User: The surface to cover is mostly helical: a greasy stretch of leucine, methionine, isoleucine and phenylalanine, with aspartates and glutamates along its edge. It belongs to a DUF86 domain-containing protein from the Parcubacteria group, and the binder is a nanobody.
Target sequence: MKKDNTLYLRNIIDKAGEALSFCAGVTLPDFLQNNMIQSAVVMKLIVIGEEARKLPHEITDSIDLPWRMIMGFRNMAVHEYFNLDLGQVWVTVQEDLPELIRKSKKYLESTATQ
Starting nanobody: DVQLVESGGGSVQAGGSLRLSCAASGRTISDYVVAWFRQAPGKEREFVVAIVPRYDVPSYADSVKGRFTISVDNAKDTVYLQMNSLKPEDTAVYYCAARRLGRFYLESSVYWGLGTQVTVSS

The predicted pose of the binder on its target:
């Protein structure tokens, strides 16, 4: 039985979609003041980073994304200066996750038509 | 890398006002999250306010809400902190700090200014 090489990629897509959904209808000022949304989003980004580290090279070589940087999401720090991280978390959700989802789904569609 | 220079500190009586500046050089301030922190002698460094200059959105610590106002002049790459209704408890060295925003970046570096002293006498 063939091992499913796309399992981790599908999970990444799901977690990215969840992070986007937590921010649906949320403005940046609301996000900066809502510890629950912040924590939920950060946890999804950490999981995305962990799952990305498990991706086969065949997949990471085939998808034009900065996988080394995405793997770094697992180290998304809650440092003593966490308030400086919140702006980057917002940018990641709003600008990076849609591109991650789009390119990852395109890969899955191309392999499904084979 | 961004370089940060604070100015505007000084001594003032309780109830008075001061305006701090944080001038950025080497990079455009809108590429960063910018914050003010403060540290009184013998205490841990404390968050005061952050702003995302690209969106002009601030977030204040509860202890300064209504008294302090942060603003940004993106053309001058400068962030201002207007401090009104100052209390002796506001006495501290105030530091400007910045962390870069980026696409798929997890820059862990925080860039710090040297700080400016604010002293509020009763």
């Amino acid at each position: 039985m063939k091992k499913d090489n796309t399992l981790y990629l599908r999970n990444i897509i799901d977690k990215a979609g969840e992070a986007l959904s937590f921010c649906a209808g949320v403005t940046l000022p609301d996000f900066l003041q809502n510890n629950m949304i912040q924590s939920a989003v950060v946890m999804k980004l950490i999981v995305i980073g962990e799952e990305a580290r498990k991706l086969p090279h065949e997949i990471t070589d085939s998808i034009d994304l900065p996988w080394r940087m995405i793997m770094g999401f697992r180290n998304m720090a809650v440092h003593e200066y966490f308030n400086l991280d919140l702006g980057q978390v917002w940018v990641t959700v709003q600008e990076d996750l849609p591109e991650l989802i789009r390119k990852s789904k395109k890969y899955l569609e191309s392999t499904a038509t084979q | 890398d961004v370089q940060l220079v604070e100015s505007g500190g000084g001594s003032v009586q309780a109830g008075g006002s001061l305006r701090l500046s944080c001038a950025a050089s080497g990079r455009t301030i809108s590429d960063y999250v910018v914050a003010w922190f403060r540290q009184a002698p013998g205490k841990e460094r404390e968050f005061v306010v952050a702003i995302v200059p690209r969106y002009d959105v601030p977030s204040y610590a509860d202890s300064v809400k209504g008294r302090f106002t942060i603003s940004v002049d993106n053309a001058k790459d400068t962030v201002y902190l207007q401090m009104n209704s100052l209390k002796p408890e506001d006495t501290a060295v105030y530091y400007c700090a910045a962390r870069r925003l980026g696409r798929f970046y997890l820059e862990s570096s925080v860039y710090w200014g040297l700080g400016t002293q604010v002293t509020v006498s009763s």
How should the answers be read?

Advisor: As predictions: the structures and the shifts in binding are all computed, none measured, and whether any design really binds is unknown. Residues are numbered sequentially along each chain, not by an antibody scheme. The starting design is the first current lead.

User: The first step is p.Val33Met, in CDR1 of the binder. It swaps a short greasy side chain for a longer one. What happens?

Advisor: The design is more likely to bind, by the model, and becomes the current lead. Val33 touches target Leu84 and Gly87; Met33 keeps Leu84 and reaches Leu86. Elsewhere, binder Ser59 and Lys65 gain hydrogen bonds to target Gln33, while Tyr55 loses one to Glu95. The longer nonpolar side chain probably suits this greasy spot.

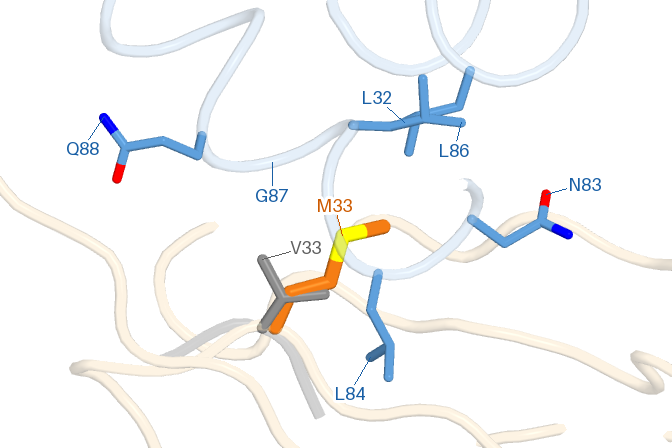
Close-up of p.Val33Met, old side chain gray and new one orange, with target residues including Leu84, Leu86 and Gly87 in blue. In every panel, a dashed line is a polar contact in that particular model; the text counts only contacts that most of the models share.

User: Next is p.Phe104Pro, in CDR3. Does the loop tolerate proline there?

Advisor: It is far less likely to bind, by the model, so the current lead stays. Phe104 sits against target Leu65, Pro66, Met69 and Ile70, beside Asp96 and Glu99, and its backbone hydrogen-bonds to Asp96. With proline the binder is placed elsewhere, and Pro104 only grazes Asn35. Losing the large aromatic side chain is a likely cause.

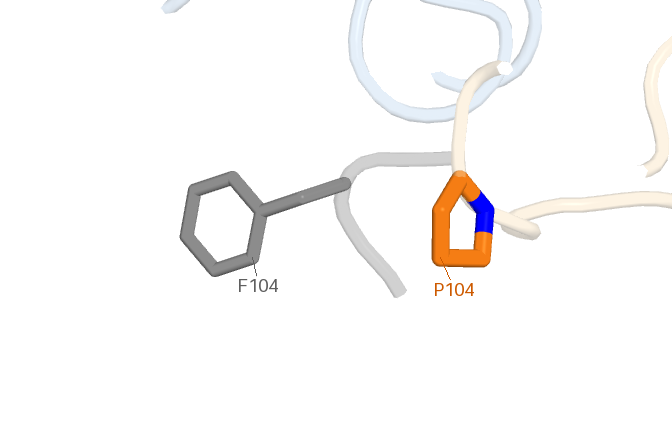
Close-up of p.Phe104Pro, with the old binder laid onto the new pose and no target residue close enough to be drawn.

User: Now four substitutions together: p.Val34Ile/p.Gly102Ala/p.Phe104Tyr/p.Leu106Tyr. The first is in CDR1, the rest in CDR3.

Advisor: By the model, this set is far less likely to bind, and the current lead is unchanged. The model finds no placement it trusts, so no new contacts can be read. Before the step, Leu106 touches target Phe73 and Met76, Gly102 makes a backbone hydrogen bond to Gln88, and Val34 has only slight contact with Leu84. Two added hydroxyls near greasy residues may hurt, but the step cannot separate the four.

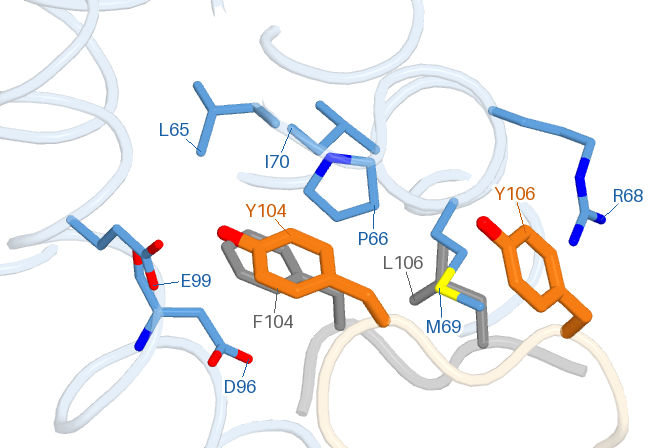
Close-up of p.Phe104Tyr and p.Leu106Tyr, the variant laid onto the earlier design's pose, with target residues including Leu65, Pro66, Met69 and Ile70.

User: What about p.Leu106Phe alone, trading one greasy CDR3 side chain for a larger aromatic one?

Advisor: This one is more likely to bind, by the model, and is the new current lead. Phe106 keeps target Phe73 and Met76 and adds Leu45, Gln88, Val89 and Thr92. The Arg99 side chain also gains hydrogen bonds to the backbones of Glu80 and Tyr81. The larger nonpolar ring probably fills this patch better.

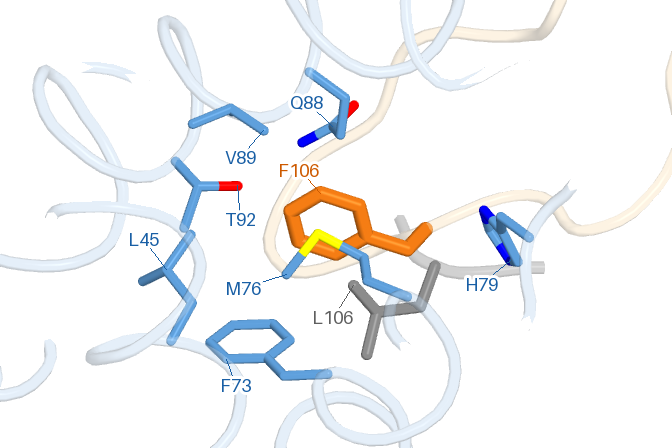
Close-up of p.Leu106Phe with target residues including Leu45, Phe73, Met76, Val89 and Thr92.

User: On that lead, consider p.Val57Leu/p.Ala97Phe/p.Phe106Met/p.Glu107Gln: one substitution in CDR2 and three in CDR3.

Advisor: The combination is far less likely to bind, by the model; the current lead holds. No trustworthy placement emerges. The lead has Val57 on target Leu28 and Pro29, Ala97 lightly against Leu84, Glu107 close to His79 and Asp85, and Phe106 in its broad greasy contact. Swapping that aromatic ring for a flexible chain may contribute, though any of the four could be responsible.

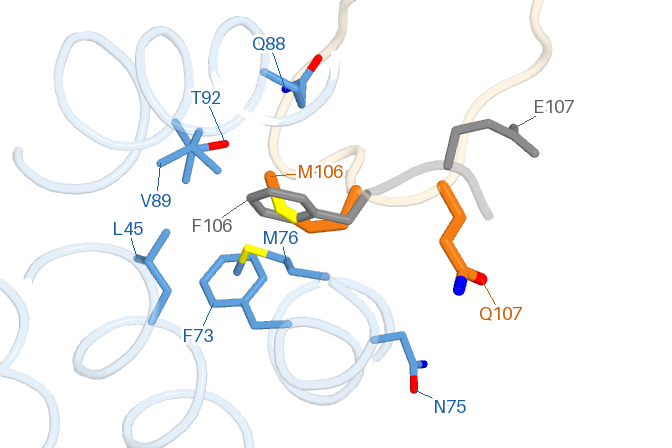
Close-up of p.Phe106Met and p.Glu107Gln with target residues including Leu45, Phe73, Met76 and Val89.

User: Back to position 104, with p.Phe104Val as a single substitution. Is a smaller greasy side chain enough?

Advisor: No: the design is far less likely to bind, by the model, and the current lead remains. Phe104 touches target Leu65, Pro66, Ile70, Asp96 and Glu99, whereas the valine version has no reliable placement. Valine is nonpolar too, so the missing size is the likelier problem.

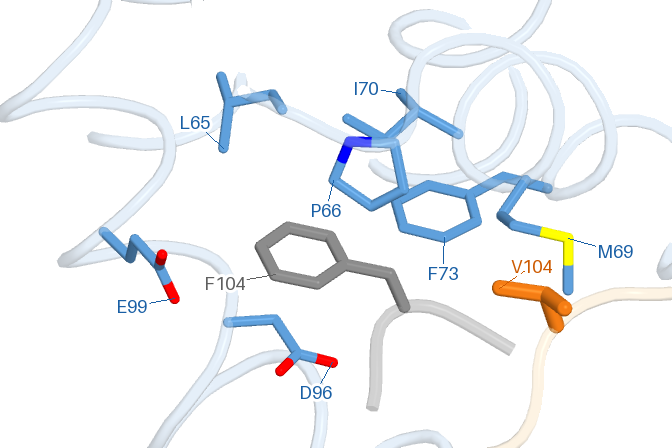
Close-up of p.Phe104Val, the variant laid onto the earlier design's pose, with target residues including Leu65, Pro66, Ile70 and Asp96.

User: And p.Tyr55His, in CDR2?

Advisor: Also far less likely to bind, by the model, so the current lead carries on. Tyr55 touches target Leu28 and hydrogen-bonds to Glu95. His55 keeps that hydrogen bond and touches Trp90, but gives up Leu28. Nearby, Val52 leaves Leu28 too, and Ala35 leaves Leu84, while Arg54 gains a salt bridge with Glu95. The smaller, more polar ring seems a poorer match for Leu28.

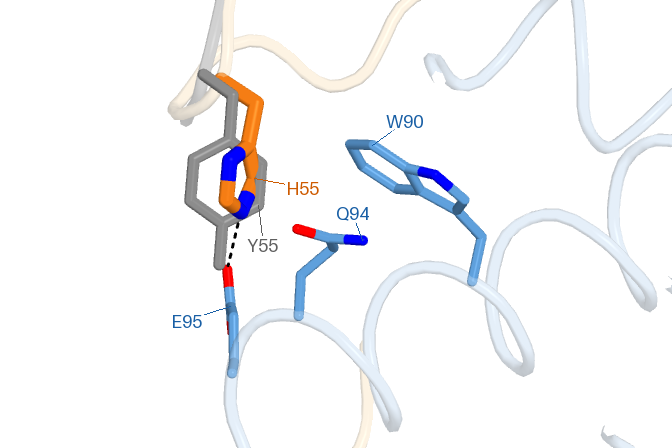
Close-up of p.Tyr55His, the old binder laid onto the new pose, with target residues Trp90, Gln94 and Glu95.

User: What does p.Arg99Met do, replacing a charged CDR3 side chain with a greasy one?

Advisor: By the model, binding becomes far less likely, and the current lead stands. Arg99 forms a salt bridge with target Asp85, hydrogen-bonds to the backbones of Glu80 and Tyr81, and touches His79 and Leu84. The methionine version gets no dependable placement. Methionine has no charge to pair with Asp85, which probably matters.

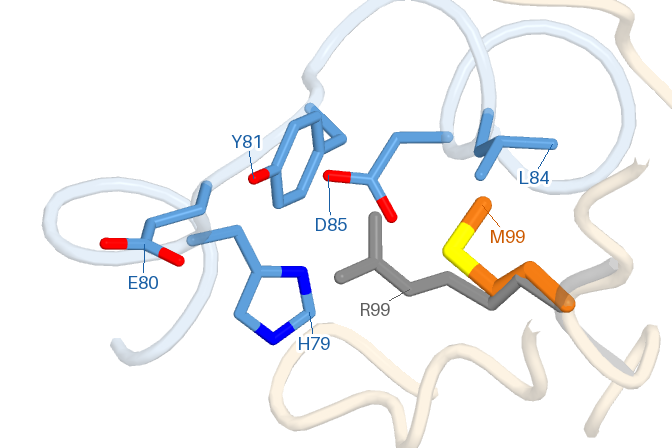
Close-up of p.Arg99Met, the variant laid onto the earlier design's pose, with target residues including His79, Glu80, Tyr81 and Asp85.

User: Position 104 again: p.Phe104His keeps an aromatic ring but makes it polar.

Advisor: It is far less likely to bind, by the model, and does not displace the current lead. His104 touches only target Pro66 and Met69, losing Leu65, Ile70 and the backbone hydrogen bond to Asp96. The binder shifts, and Arg103 loses its salt bridge with Glu99. Aromaticity alone seems insufficient where the surroundings are greasy.

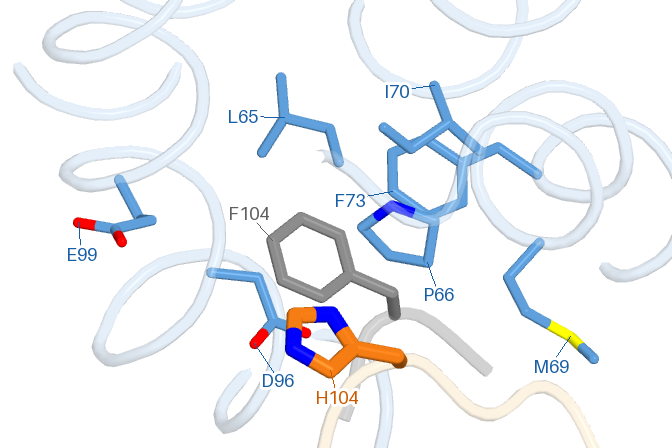
Close-up of p.Phe104His with target residues including Leu65, Pro66, Met69, Ile70 and Asp96.

User: Now p.Met33Ile/p.Ala35Ile/p.Arg54Leu/p.Phe104Lys, spread over all three CDRs.

Advisor: The set is far less likely to bind, by the model; the current lead is kept. No placement can be relied on. In the lead, Met33 and Ala35 both touch target Leu84, Arg54 sits loosely near Val91, and Phe104 holds its greasy patch. A charged lysine at 104 is a plausible culprit, but the step does not isolate it.

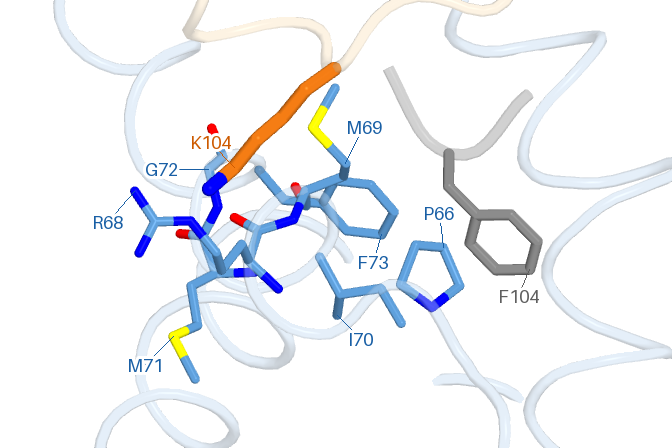
Close-up of p.Phe104Lys, the variant laid onto the earlier design's pose, with target residues including Pro66, Met69, Ile70 and Phe73.

User: Next, p.Ser59Ile/p.Phe104Ile/p.Tyr105Phe/p.Glu107Ile, the first in CDR2 and the others in CDR3.

Advisor: Far less likely to bind, by the model, so the current lead is retained. Ile104 keeps the backbone hydrogen bond to target Asp96 but loses Leu65, Pro66 and Ile70. Ile59 still touches Leu32, without serine's hydrogen bonds to the Leu32 backbone and to Gln33. Phe105 loses a backbone hydrogen bond to Gln88, and Ile107 finds no lasting partner. Less greasy contact at 104 may be part of it; the four remain entangled.

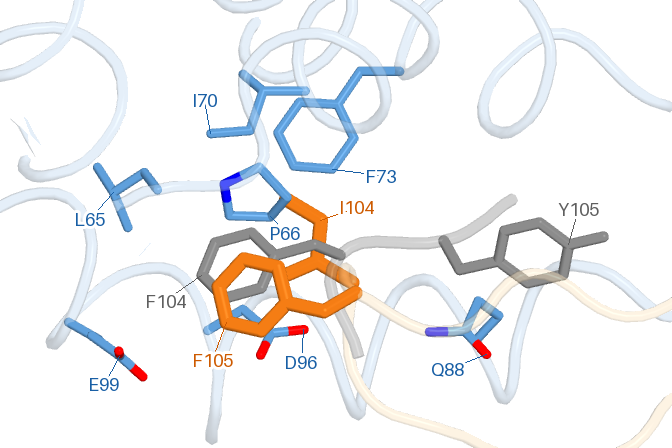
Close-up of p.Phe104Ile and p.Tyr105Phe with target residues including Leu65, Pro66, Ile70, Gln88 and Asp96.

User: And p.Arg103Tyr, which removes a positive charge from CDR3?

Advisor: It is less likely to bind, by the model, though the drop is smaller than a collapse; the current lead stays. Arg103 forms salt bridges with target Glu95, Asp96 and Glu99. Tyr103 touches Pro66 and Glu99 and keeps only a hydrogen bond to Glu99. Giving up a positive charge beside three acids is the likely cost.

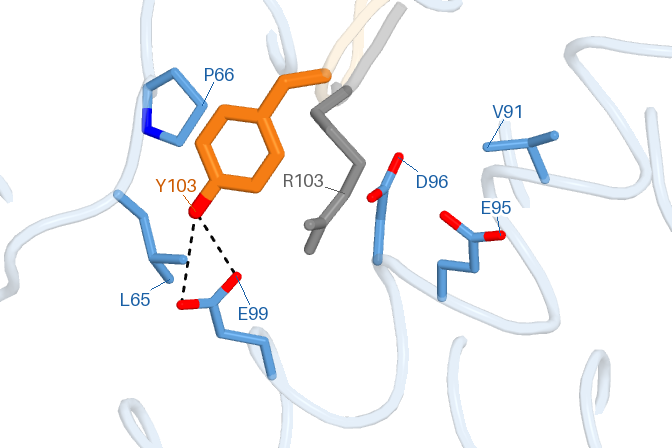
Close-up of p.Arg103Tyr with target residues including Pro66, Glu95, Asp96 and Glu99.

User: Consider p.Val34Ile/p.Pro58Gly/p.Leu101Trp/p.Phe104Tyr, across the three CDRs.

Advisor: By the model, this design is far less likely to bind, and the current lead is untouched. The binder lands on a different area: Trp101 moves from target Gly87 and Gln88 to Ser39, Val42, Met43 and Tyr81, and Tyr104 meets only Met36. Ile34 and Gly58 have little or no contact. Trp101's bulk may be involved, but no single substitution can be blamed.

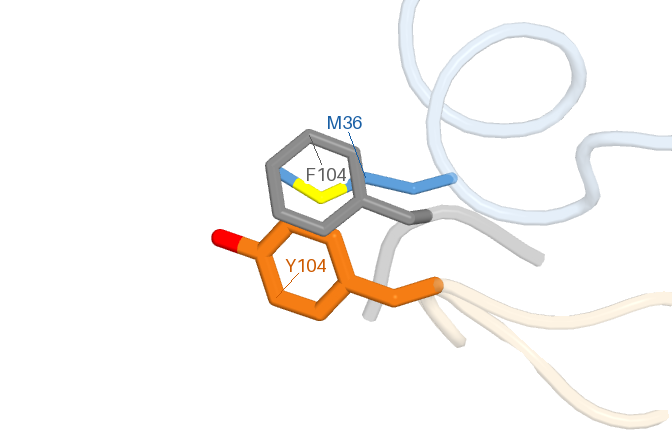
Close-up of p.Phe104Tyr, the old binder laid onto the new pose, with target residue Met36.

User: Then p.Phe106Tyr, which adds just a hydroxyl to the ring?

Advisor: Far less likely to bind, by the model; the current lead continues. Phe106 touches target Leu45, Phe73, Met76, Gln88, Val89 and Thr92, while the tyrosine version has no convincing placement. The added polar group is probably unwelcome among mostly greasy neighbors.

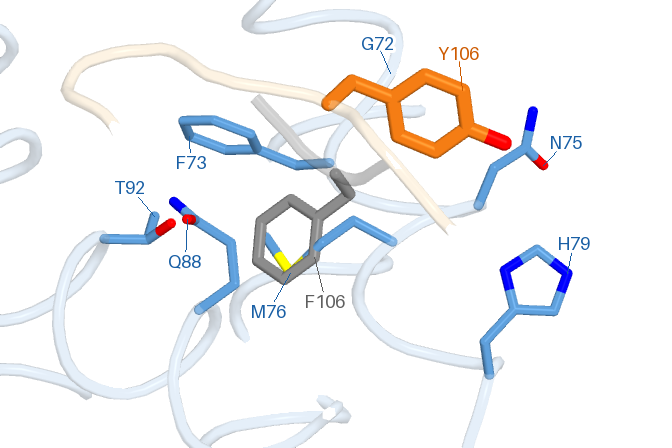
Close-up of p.Phe106Tyr with target residues including Phe73, Met76, Gln88 and Thr92.

User: What of p.Pro58Ser/p.Leu101Val/p.Gly102Gln/p.Tyr105Asn, one in CDR2 and three in CDR3?

Advisor: Together they are more likely to bind, by the model, and give the new current lead. Val101 keeps target Gly87 and Gln88 and adds Val91. Gln102 keeps the backbone hydrogen bond to Gln88, and Ser58 has the same faint contacts as Pro58. Asn105 still touches Met69 but loses its backbone hydrogen bond to Gln88, and Arg99 loses those to the Glu80 and Tyr81 backbones. The contacts do not clearly explain the gain, nor which substitution brings it.

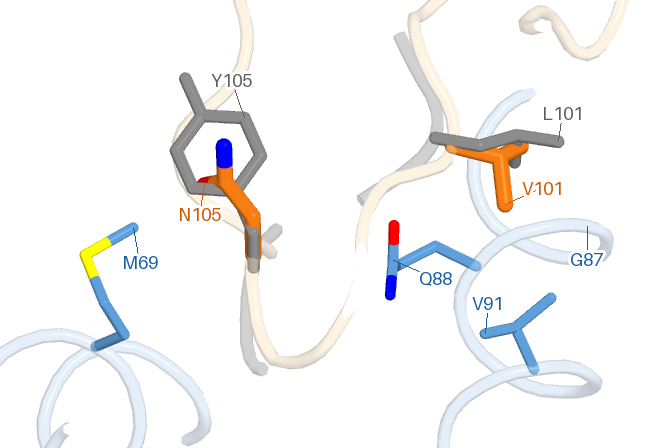
Close-up of p.Leu101Val and p.Tyr105Asn with target residues Met69, Gly87, Gln88 and Val91.

User: On this lead, p.Met33Val puts back the starting side chain in CDR1. Does it matter?

Advisor: It does: the design is far less likely to bind, by the model, and the current lead stays in place. Val33 keeps target Leu84 and Gly87 but loses Leu86. The binder shifts, Tyr55 leaves Leu28, and Ser59 loses its hydrogen bond to the Leu32 backbone, although Arg54 gains a salt bridge with Glu95. The shorter side chain probably fills the spot less well.

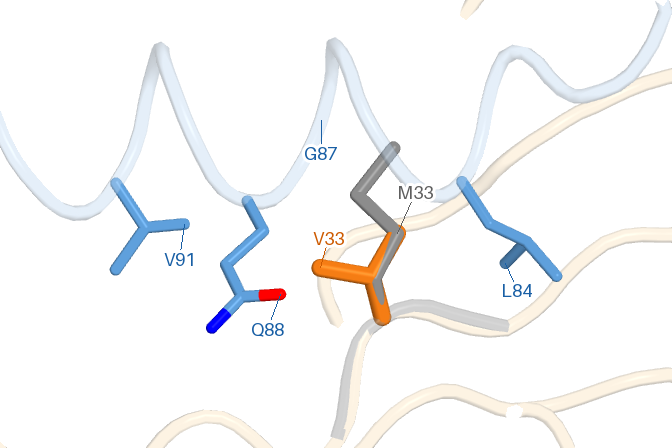
Close-up of p.Met33Val, the old binder laid onto the new pose, with target residues Leu84, Gly87, Gln88 and Val91.

User: Which design comes out best overall, and what does this target want from a binder?

Advisor: The best is the lead carrying p.Val33Met, p.Leu106Phe and the four substitutions p.Pro58Ser/p.Leu101Val/p.Gly102Gln/p.Tyr105Asn. By the model it is far more likely to bind than the starting design.
Final nanobody: DVQLVESGGGSVQAGGSLRLSCAASGRTISDYMVAWFRQAPGKEREFVVAIVPRYDVSSYADSVKGRFTISVDNAKDTVYLQMNSLKPEDTAVYYCAARRVQRFNFESSVYWGLGTQVTVSS

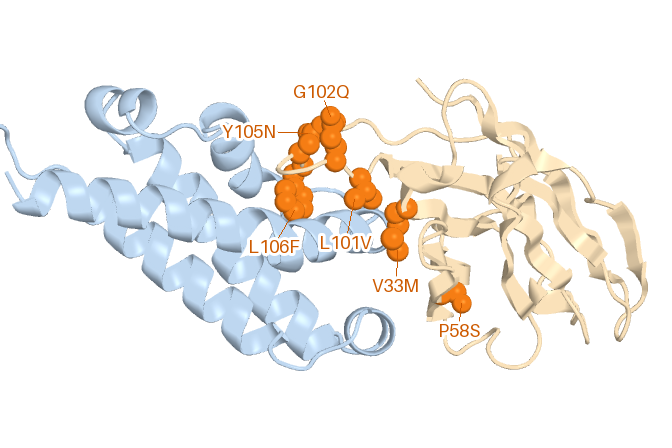
The whole final complex, target pale blue and binder pale orange, with side chains that differ from the start shown as orange spheres.

The predictions favor a large, nonpolar aromatic side chain at binder positions 104 and 106. At 104, phenylalanine faces target Leu65, Pro66 and Ile70; proline, valine and histidine each fail alone in the model, while tyrosine, lysine and isoleucine were tried only in company. At 106, phenylalanine is favored over leucine and tyrosine; methionine was tested only in a group.

Position 33 favors methionine over valine, against Leu84 and Leu86. Position 55 favors tyrosine over histidine, beside Leu28. Arginine suits 99, facing Asp85, and 103, facing Glu95, Asp96 and Glu99; losing the charge looks costlier at 99. Serine, valine, glutamine and asparagine at 58, 101, 102 and 105 are favored only as a set.

What to avoid, on these predictions, is shrinking or adding polarity to the side chains in the greasy patches, or removing the positive charges that face the acids.